# Refining a nanobody against a bacterial DUF600 family protein

This site on a bacterial DUF600 family protein poses a mixed chemical problem. Its strands expose valines, small polar side chains and backbone groups, while nearby helices carry arginines, glutamate and hydrophobic residues. A binder must cover the nonpolar surface while compensating the polar groups it takes away from water. All structures here were computed, and the changes in binding are predictions that no experiment has checked.

Target sequence: MTVDEIYLNIGRSIVNAIEDESWSEAKLNIEVVGTGVVSYNGEYTTDNNEVKNISVRNISRDIRNWIRELHDITTEGDSNKWNKAIFNLNAQGKFNMEFIWDQELHDEIVRLSKE

Starting nanobody: QVQLVESGGGLVQPGGSLRLSCAASGFSIDDYLVNWVGWFRQAPGQGLEAVAAIEGSEGDLYYADSVKGRFTISRDNSKNTLYLQMNSLRAEDTAVYYCAAALLIPGNGYRRRRYWGQGTLVTVSS

The predicted pose of the binder on its target:
């Protein structure tokens, strides 16, 4: 898949997972541990500014495979390493992806290995 | 209190087999709030490598390329225990193996929390 196809699939999965009809913003928080173990959680904001969790049971089972492919594509070479990401989506269908290097997450894994 | 306790490590010859166990307490290993449970390893002088994981409550499996076809991850929900069956062991599999889990903590948004076992040593040597 291309990066754009991955983003569209993630976006559709988030929209389909939200059970409320009245929401403004949604977010998928992504974490990659080691070279391929993926965790995520989703949240959305209602029009009343209430933040609710997206039920993980409603999110597509393919999402971890999409995230792993995205990670492989975007971290190839020496630039743009990341171990966390935030996918932002609004109710109008506009989205973006933020890639984050969390040094504390990286160091947590290193510290366990020295104990 | 969440705990993960590994057992089953030891010395084995190349080509041999070993089964690791991880007894979990303080959460149900098949809970929908379990983002993943899995095995990591660290060889001397190297970084921590993800080996295998069960992702989500529906039991989707992840394996590192280095272990595909040789290792099998499984769980027994009635015993709240995660397993790693290691077959066709090689010297390169020598490492401390850690059981680990990532849980989602409900609240105003989810918070992710990771838990690690103390590790069990596997040595593959003639």

Residues are numbered sequentially along each chain, without an antibody numbering scheme. Each substitution was made in the parent, meaning the best binder so far.

## Trial 1: Gly56Met

Gly56 in CDR2 only grazed target Arg64. With methionine, predicted affinity was much lower, and glycine stayed. No reliable pose emerged, so crowding by the added side chain is only a possible explanation.

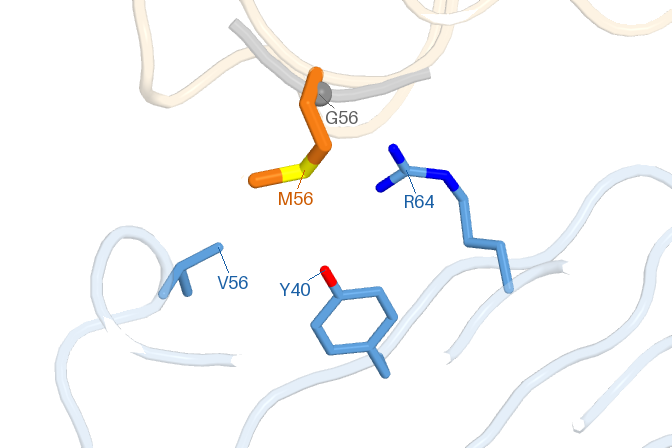
Gly56Met near target Tyr40, Val56 and Arg64, with the old residue gray, the new one orange and target residues blue. Each close-up shows one of several predicted models, with close polar atoms joined by dashes; some don't hold up in repeat predictions, and the text doesn't count them.

## Trial 2: Asp60Arg

Asp60 in CDR2 formed a salt bridge with target Arg61. Reversing its charge lowered predicted affinity, and the parent stood. The arginine paired with target Asp62 and hydrogen-bonded to target Asn65, but binder Glu58 also lost its bridge to target Arg61. A positive charge probably sat poorly beside that target arginine.

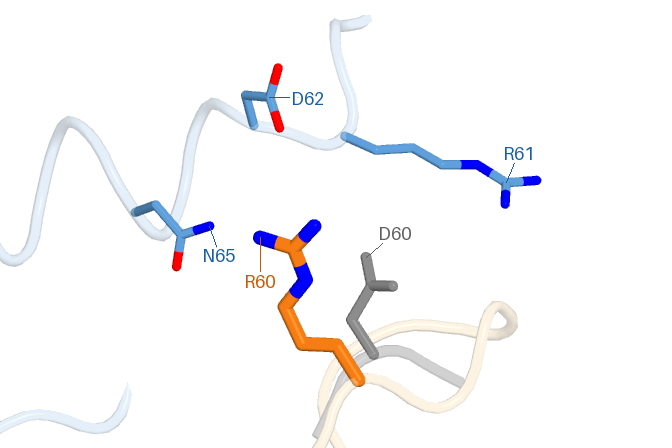
Asp60Arg with target Arg61, Asp62 and Asn65.

## Trial 3: Glu58Leu

Glu58 in CDR2 lay against target Arg61 and formed a salt bridge with it. Leucine left predicted affinity about the same and was not adopted. It kept the packing without the charge, suggesting that this bridge contributed little.

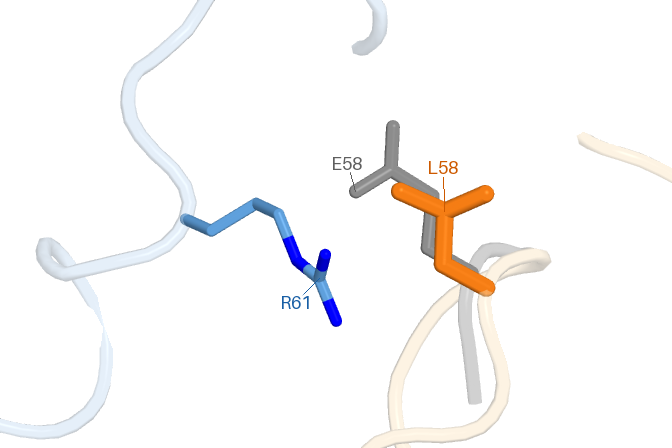
Glu58Leu beside target Arg61.

## Trial 4: Tyr110Phe

Tyr110 in CDR3 touched target Asn41 and Asn53, and its backbone hydrogen-bonded to the latter. Predicted affinity was lower with phenylalanine, so tyrosine remained. The contacts with target Asn53 survived, but packing against target Asn41 disappeared. The hydroxyl may have helped the ring fit this polar patch.

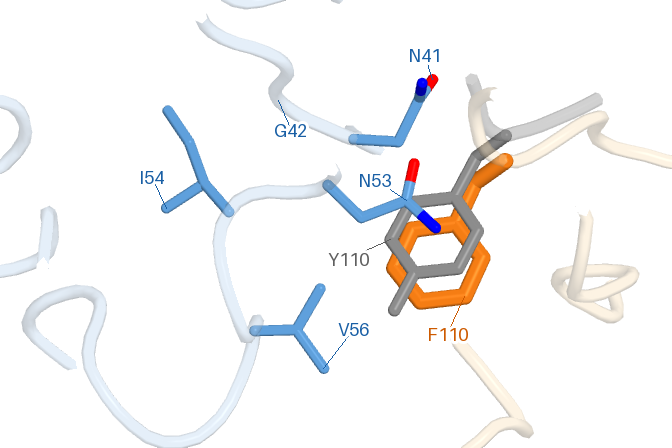
Tyr110Phe with target Asn41, Asn53 and Val56.

## Trial 5: Asp60Gly

This substitution removed the CDR2 side chain that paired with target Arg61. Predicted affinity was essentially unchanged, and the parent was retained. Glycine made no lasting target contact. The salt bridge thus seemed dispensable, and the earlier penalty probably came from introducing arginine.

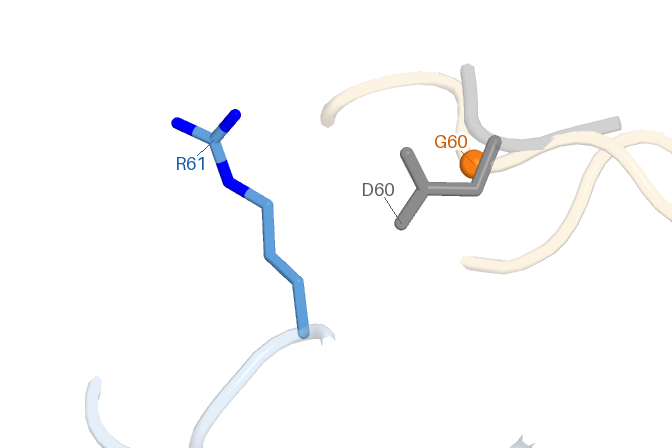
Asp60Gly beside target Arg61.

## Trial 6: Asn35Phe

Asn35 in CDR1 rested on target Ser39 and hydrogen-bonded to the backbone of target Tyr40, while its own backbone bonded to target Arg64. Phenylalanine gave much lower predicted affinity and was discarded. The complex could not be modelled with confidence. A bulky ring without hydrogen-bonding groups plausibly suited this polar spot badly.

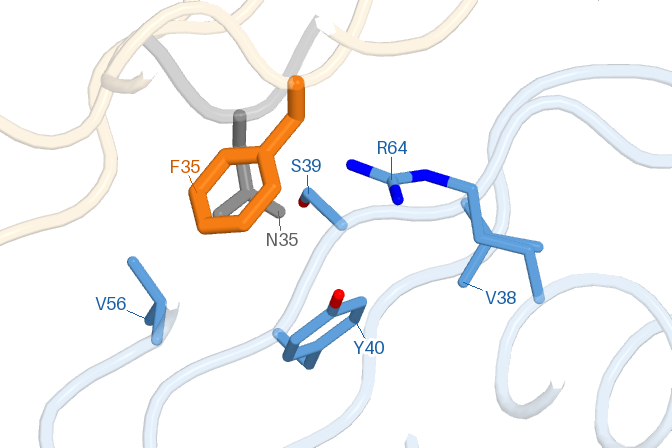
Asn35Phe with target Ser39, Tyr40 and Arg64.

## Trial 7: Asn35Gln

The same asparagine, in contact with target Ser39, Tyr40 and Arg64, was lengthened by a methylene group. Predicted affinity was higher, and Gln35 joined the parent. Glutamine preserved those contacts and added a side-chain hydrogen bond to target Arg64, probably thanks to its longer reach. Elsewhere, binder Trp116 gained packing against target Glu108, while binder Gln42 lost a hydrogen bond to target Ser113.

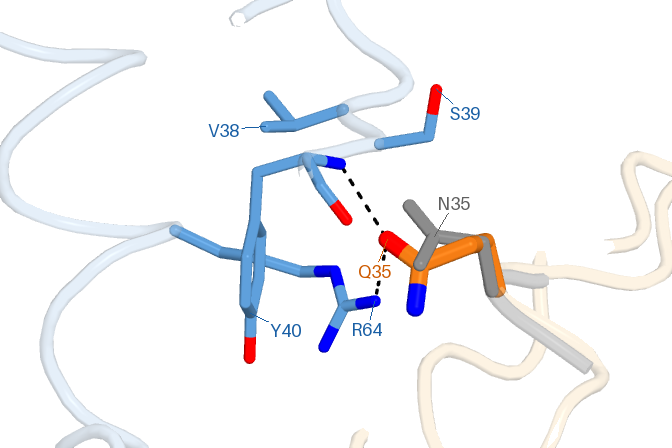
Asn35Gln with target Val38, Ser39, Tyr40 and Arg64.

## Trial 8: Trp36Phe

Trp36 in CDR1 covered target Val33 and Val37. Predicted affinity hardly moved with phenylalanine, so tryptophan stayed. The smaller ring touched the same valines as well as target Ser39, and was apparently an adequate replacement on this surface.

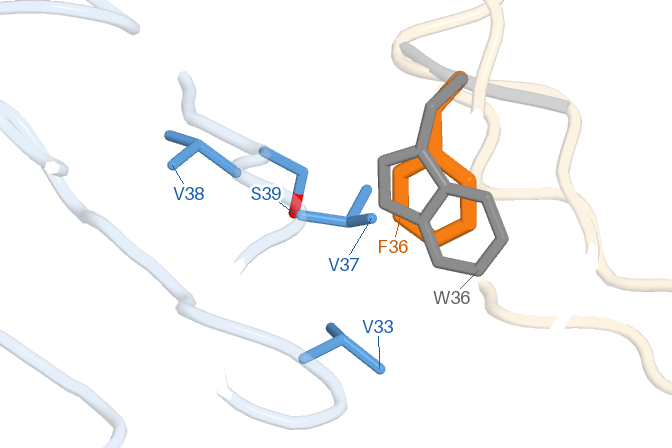
Trp36Phe with target Val33, Val37 and Ser39.

## Trial 9: Tyr32Lys

Tyr32 in CDR1 leaned against target Arg57. Lysine lowered predicted affinity and was dropped. It found no stable partner, and binder Gln35 lost its side-chain bond to target Arg64. An aromatic ring can lie favorably against arginine, whereas lysine was probably repelled.

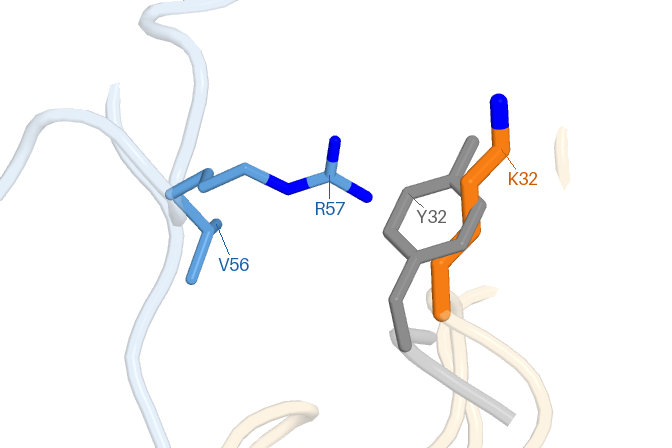
Tyr32Lys near target Val56 and Arg57.

## Trial 10: Arg112Ile

Arg112 in CDR3 touched target Asn29 and Glu31, forming a salt bridge with the latter and a hydrogen bond to target Asn41. Isoleucine raised predicted affinity and was carried forward. It packed against target Glu31, Ser39, Tyr40 and Asn41. New hydrogen bonds linked binder Trp36 to target Ser39, binder Gln42 to target Ser113, and the binder's Tyr110 backbone to target Asn41. A compact branched side chain may have fitted the strands better while avoiding the cost of partly burying a charge.

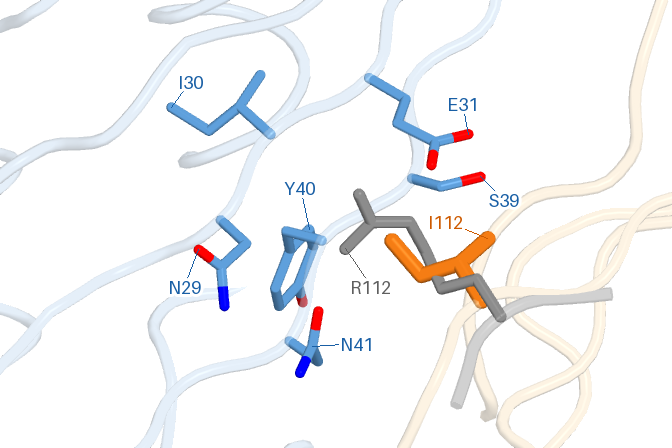
Arg112Ile with target Asn29, Glu31, Ser39, Tyr40 and Asn41.

## Trial 11: Trp36Met

In this parent, Trp36 contacted target Val37 and hydrogen-bonded to target Ser39. Predicted affinity was much lower with methionine, which was rejected. It still touched target Val37, but the hydrogen bond vanished. Binder Ala53 also lost contact with that valine, and binder Ala50 lost its packing and backbone hydrogen bond with target Gly34. A flexible chain may have supported the surrounding interface less well than a rigid ring.

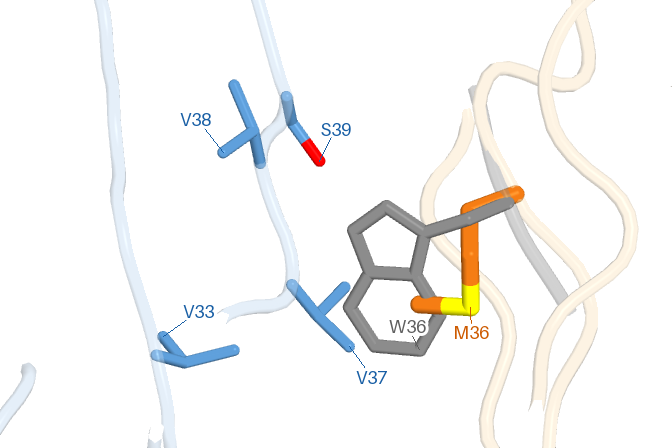
Trp36Met with target Val33, Val37 and Ser39.

## Trial 12: Arg114Ala

Arg114 in CDR3 formed salt bridges with target Glu31 and Glu108 and rested against target Leu105. Shortening it to alanine sharply lowered predicted affinity, so arginine remained. Alanine only brushed target Glu108, and binder Ala50 again parted from target Gly34. The acidic patch had probably lost an important countercharge.

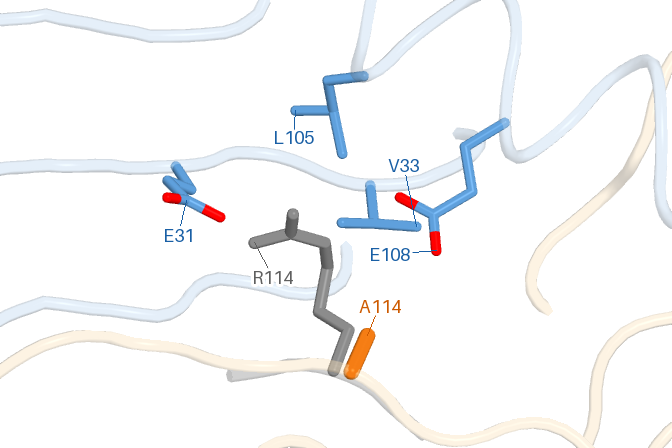
Arg114Ala with target Glu31, Leu105 and Glu108.

## Trial 13: Ala102Val

Ala102 in CDR3 made only marginal contact with target Ser39. Valine gave much lower predicted affinity and was not kept. Its own contact remained marginal, while binder Ala50 and Ala53 lost touch with target Gly34 and Val37, respectively. The direct contacts do not explain the penalty, although extra bulk may have disturbed the binder's own packing.

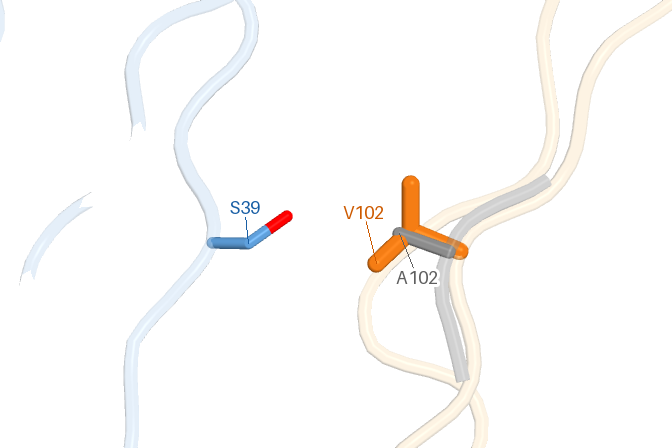
Ala102Val beside target Ser39.

## Trial 14: Gln35Phe

Gln35 in CDR1 touched target Ser39 and hydrogen-bonded to target Arg64 and the target's Tyr40 backbone. Predicted affinity fell steeply with phenylalanine, and glutamine stayed. As in trial 6, there was no dependable pose, consistent with a position that favors a slim polar side chain.

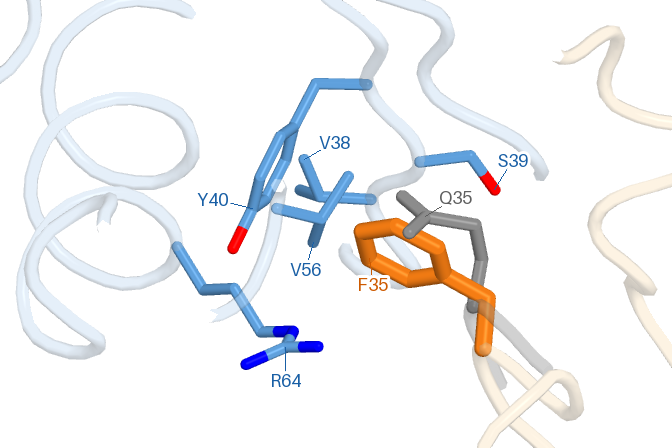
Gln35Phe with target Ser39, Tyr40 and Arg64.

## Trial 15: Glu55Gln

Glu55 in CDR2 formed a salt bridge with target Arg68, lay against target Arg64 and hydrogen-bonded to the backbone of target Val38. The neutral amide made predicted affinity much lower, leaving the parent in place. Glutamine kept the packing and hydrogen bond but lost the bridge, and binder Ala50 separated from target Gly34. Because these side chains are so alike in shape, charge was the likely difference.

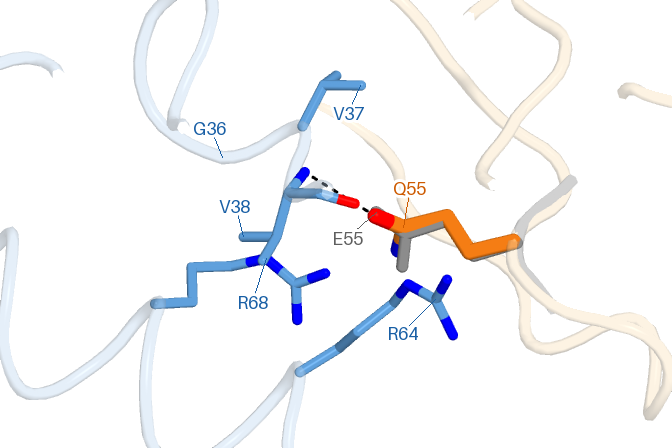
Glu55Gln with target Val38, Arg64 and Arg68.

## Trial 16: Trp36Phe

Phenylalanine replaced Trp36 in the parent carrying Ile112, where the indole touched target Val37 and hydrogen-bonded to target Ser39. Predicted affinity was higher, and Phe36 was adopted. It retained only the valine contact, so the contacts do not account for the gain. The same substitution had been neutral in trial 8, suggesting that Arg112Ile changed which ring fitted best.

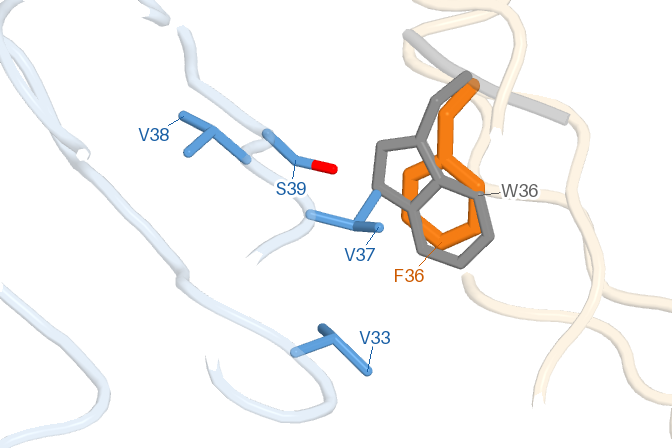
Trp36Phe with target Val33, Val37, Val38 and Ser39.

## Trial 17: Asn108Asp

Binder Asn108 in CDR3 had no persistent contact with the target. Aspartate gave higher predicted affinity and entered the parent. It made no lasting contact either. Binder Asp60 gained packing against target Arg61, and the binder's Tyr110 backbone lost its bond to target Asn53. These shifts offer no clear explanation, though loop shape or longer-range electrostatics may have contributed.

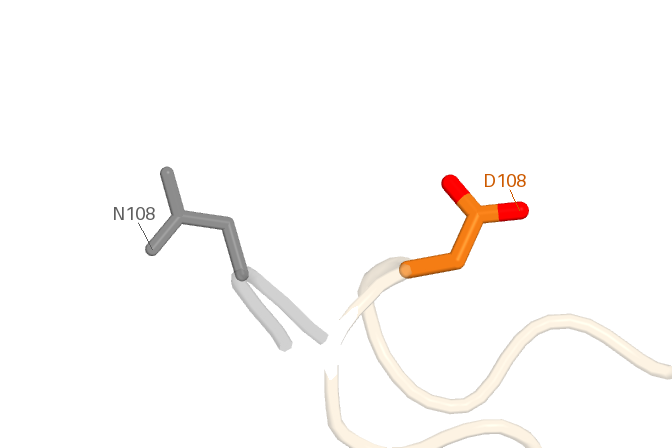
Asn108Asp, with the old binder laid onto the new pose and no target residue near enough to draw.

## Trial 18: Arg114Gln

Arg114 in CDR3 still bridged target Glu31 and Glu108 and touched target Leu105. With glutamine, predicted affinity was much lower, and arginine was retained. Glutamine managed only a hydrogen bond to target Glu31, and binder Trp116 lost its bond to target Glu108. Together with the alanine result, this suggested a need for arginine's charge, its reach or both.

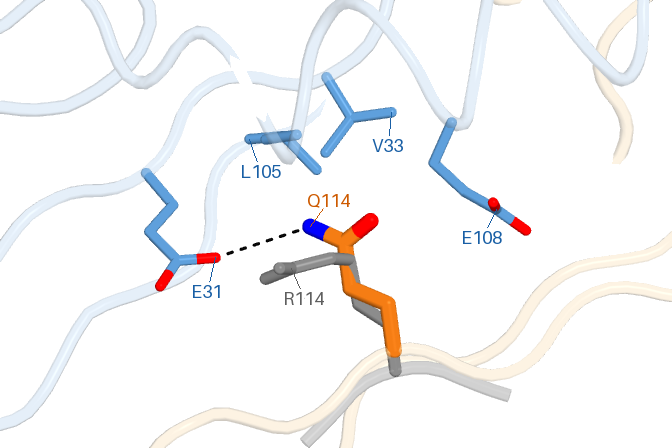
Arg114Gln with target Glu31, Leu105 and Glu108.

## The final design and what the target favors

The best design combined Asn35Gln, Trp36Phe, Asn108Asp and Arg112Ile. Its predicted affinity was much higher than that of the starting nanobody, and its interface was modelled with confidence.

Final sequence: QVQLVESGGGLVQPGGSLRLSCAASGFSIDDYLVQFVGWFRQAPGQGLEAVAAIEGSEGDLYYADSVKGRFTISRDNSKNTLYLQMNSLRAEDTAVYYCAAALLIPGDGYRIRRYWGQGTLVTVSS

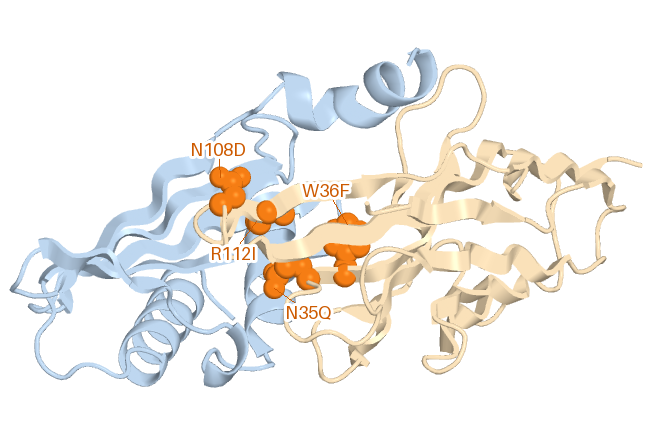
The final complex, with the target pale blue, the binder pale orange and the side chains that differ from the start as orange spheres.

The predictions favor charged anchors at specific places: binder Arg114 between target Glu31 and Glu108, and binder Glu55 against target Arg68. Salt bridges from binder positions 58 and 60 to target Arg61 appear individually dispensable.

Along the target's strands, the favored binder has a hydrogen-bonding glutamine at 35, tyrosine at 110 and a compact, hydrophobic isoleucine at 112. Its position 36 carries an aromatic ring over target Val37, preferably phenylalanine once Ile112 is present. Aspartate is preferred at binder position 108, for reasons that remain unclear.

The predictions argue against neutralizing either anchor, adding bulk at binder Gly56 or Ala102, placing phenylalanine at 35, or trading the ring at 36 for methionine. They also disfavor positive side chains at binder positions 32 and 60, which face target arginines.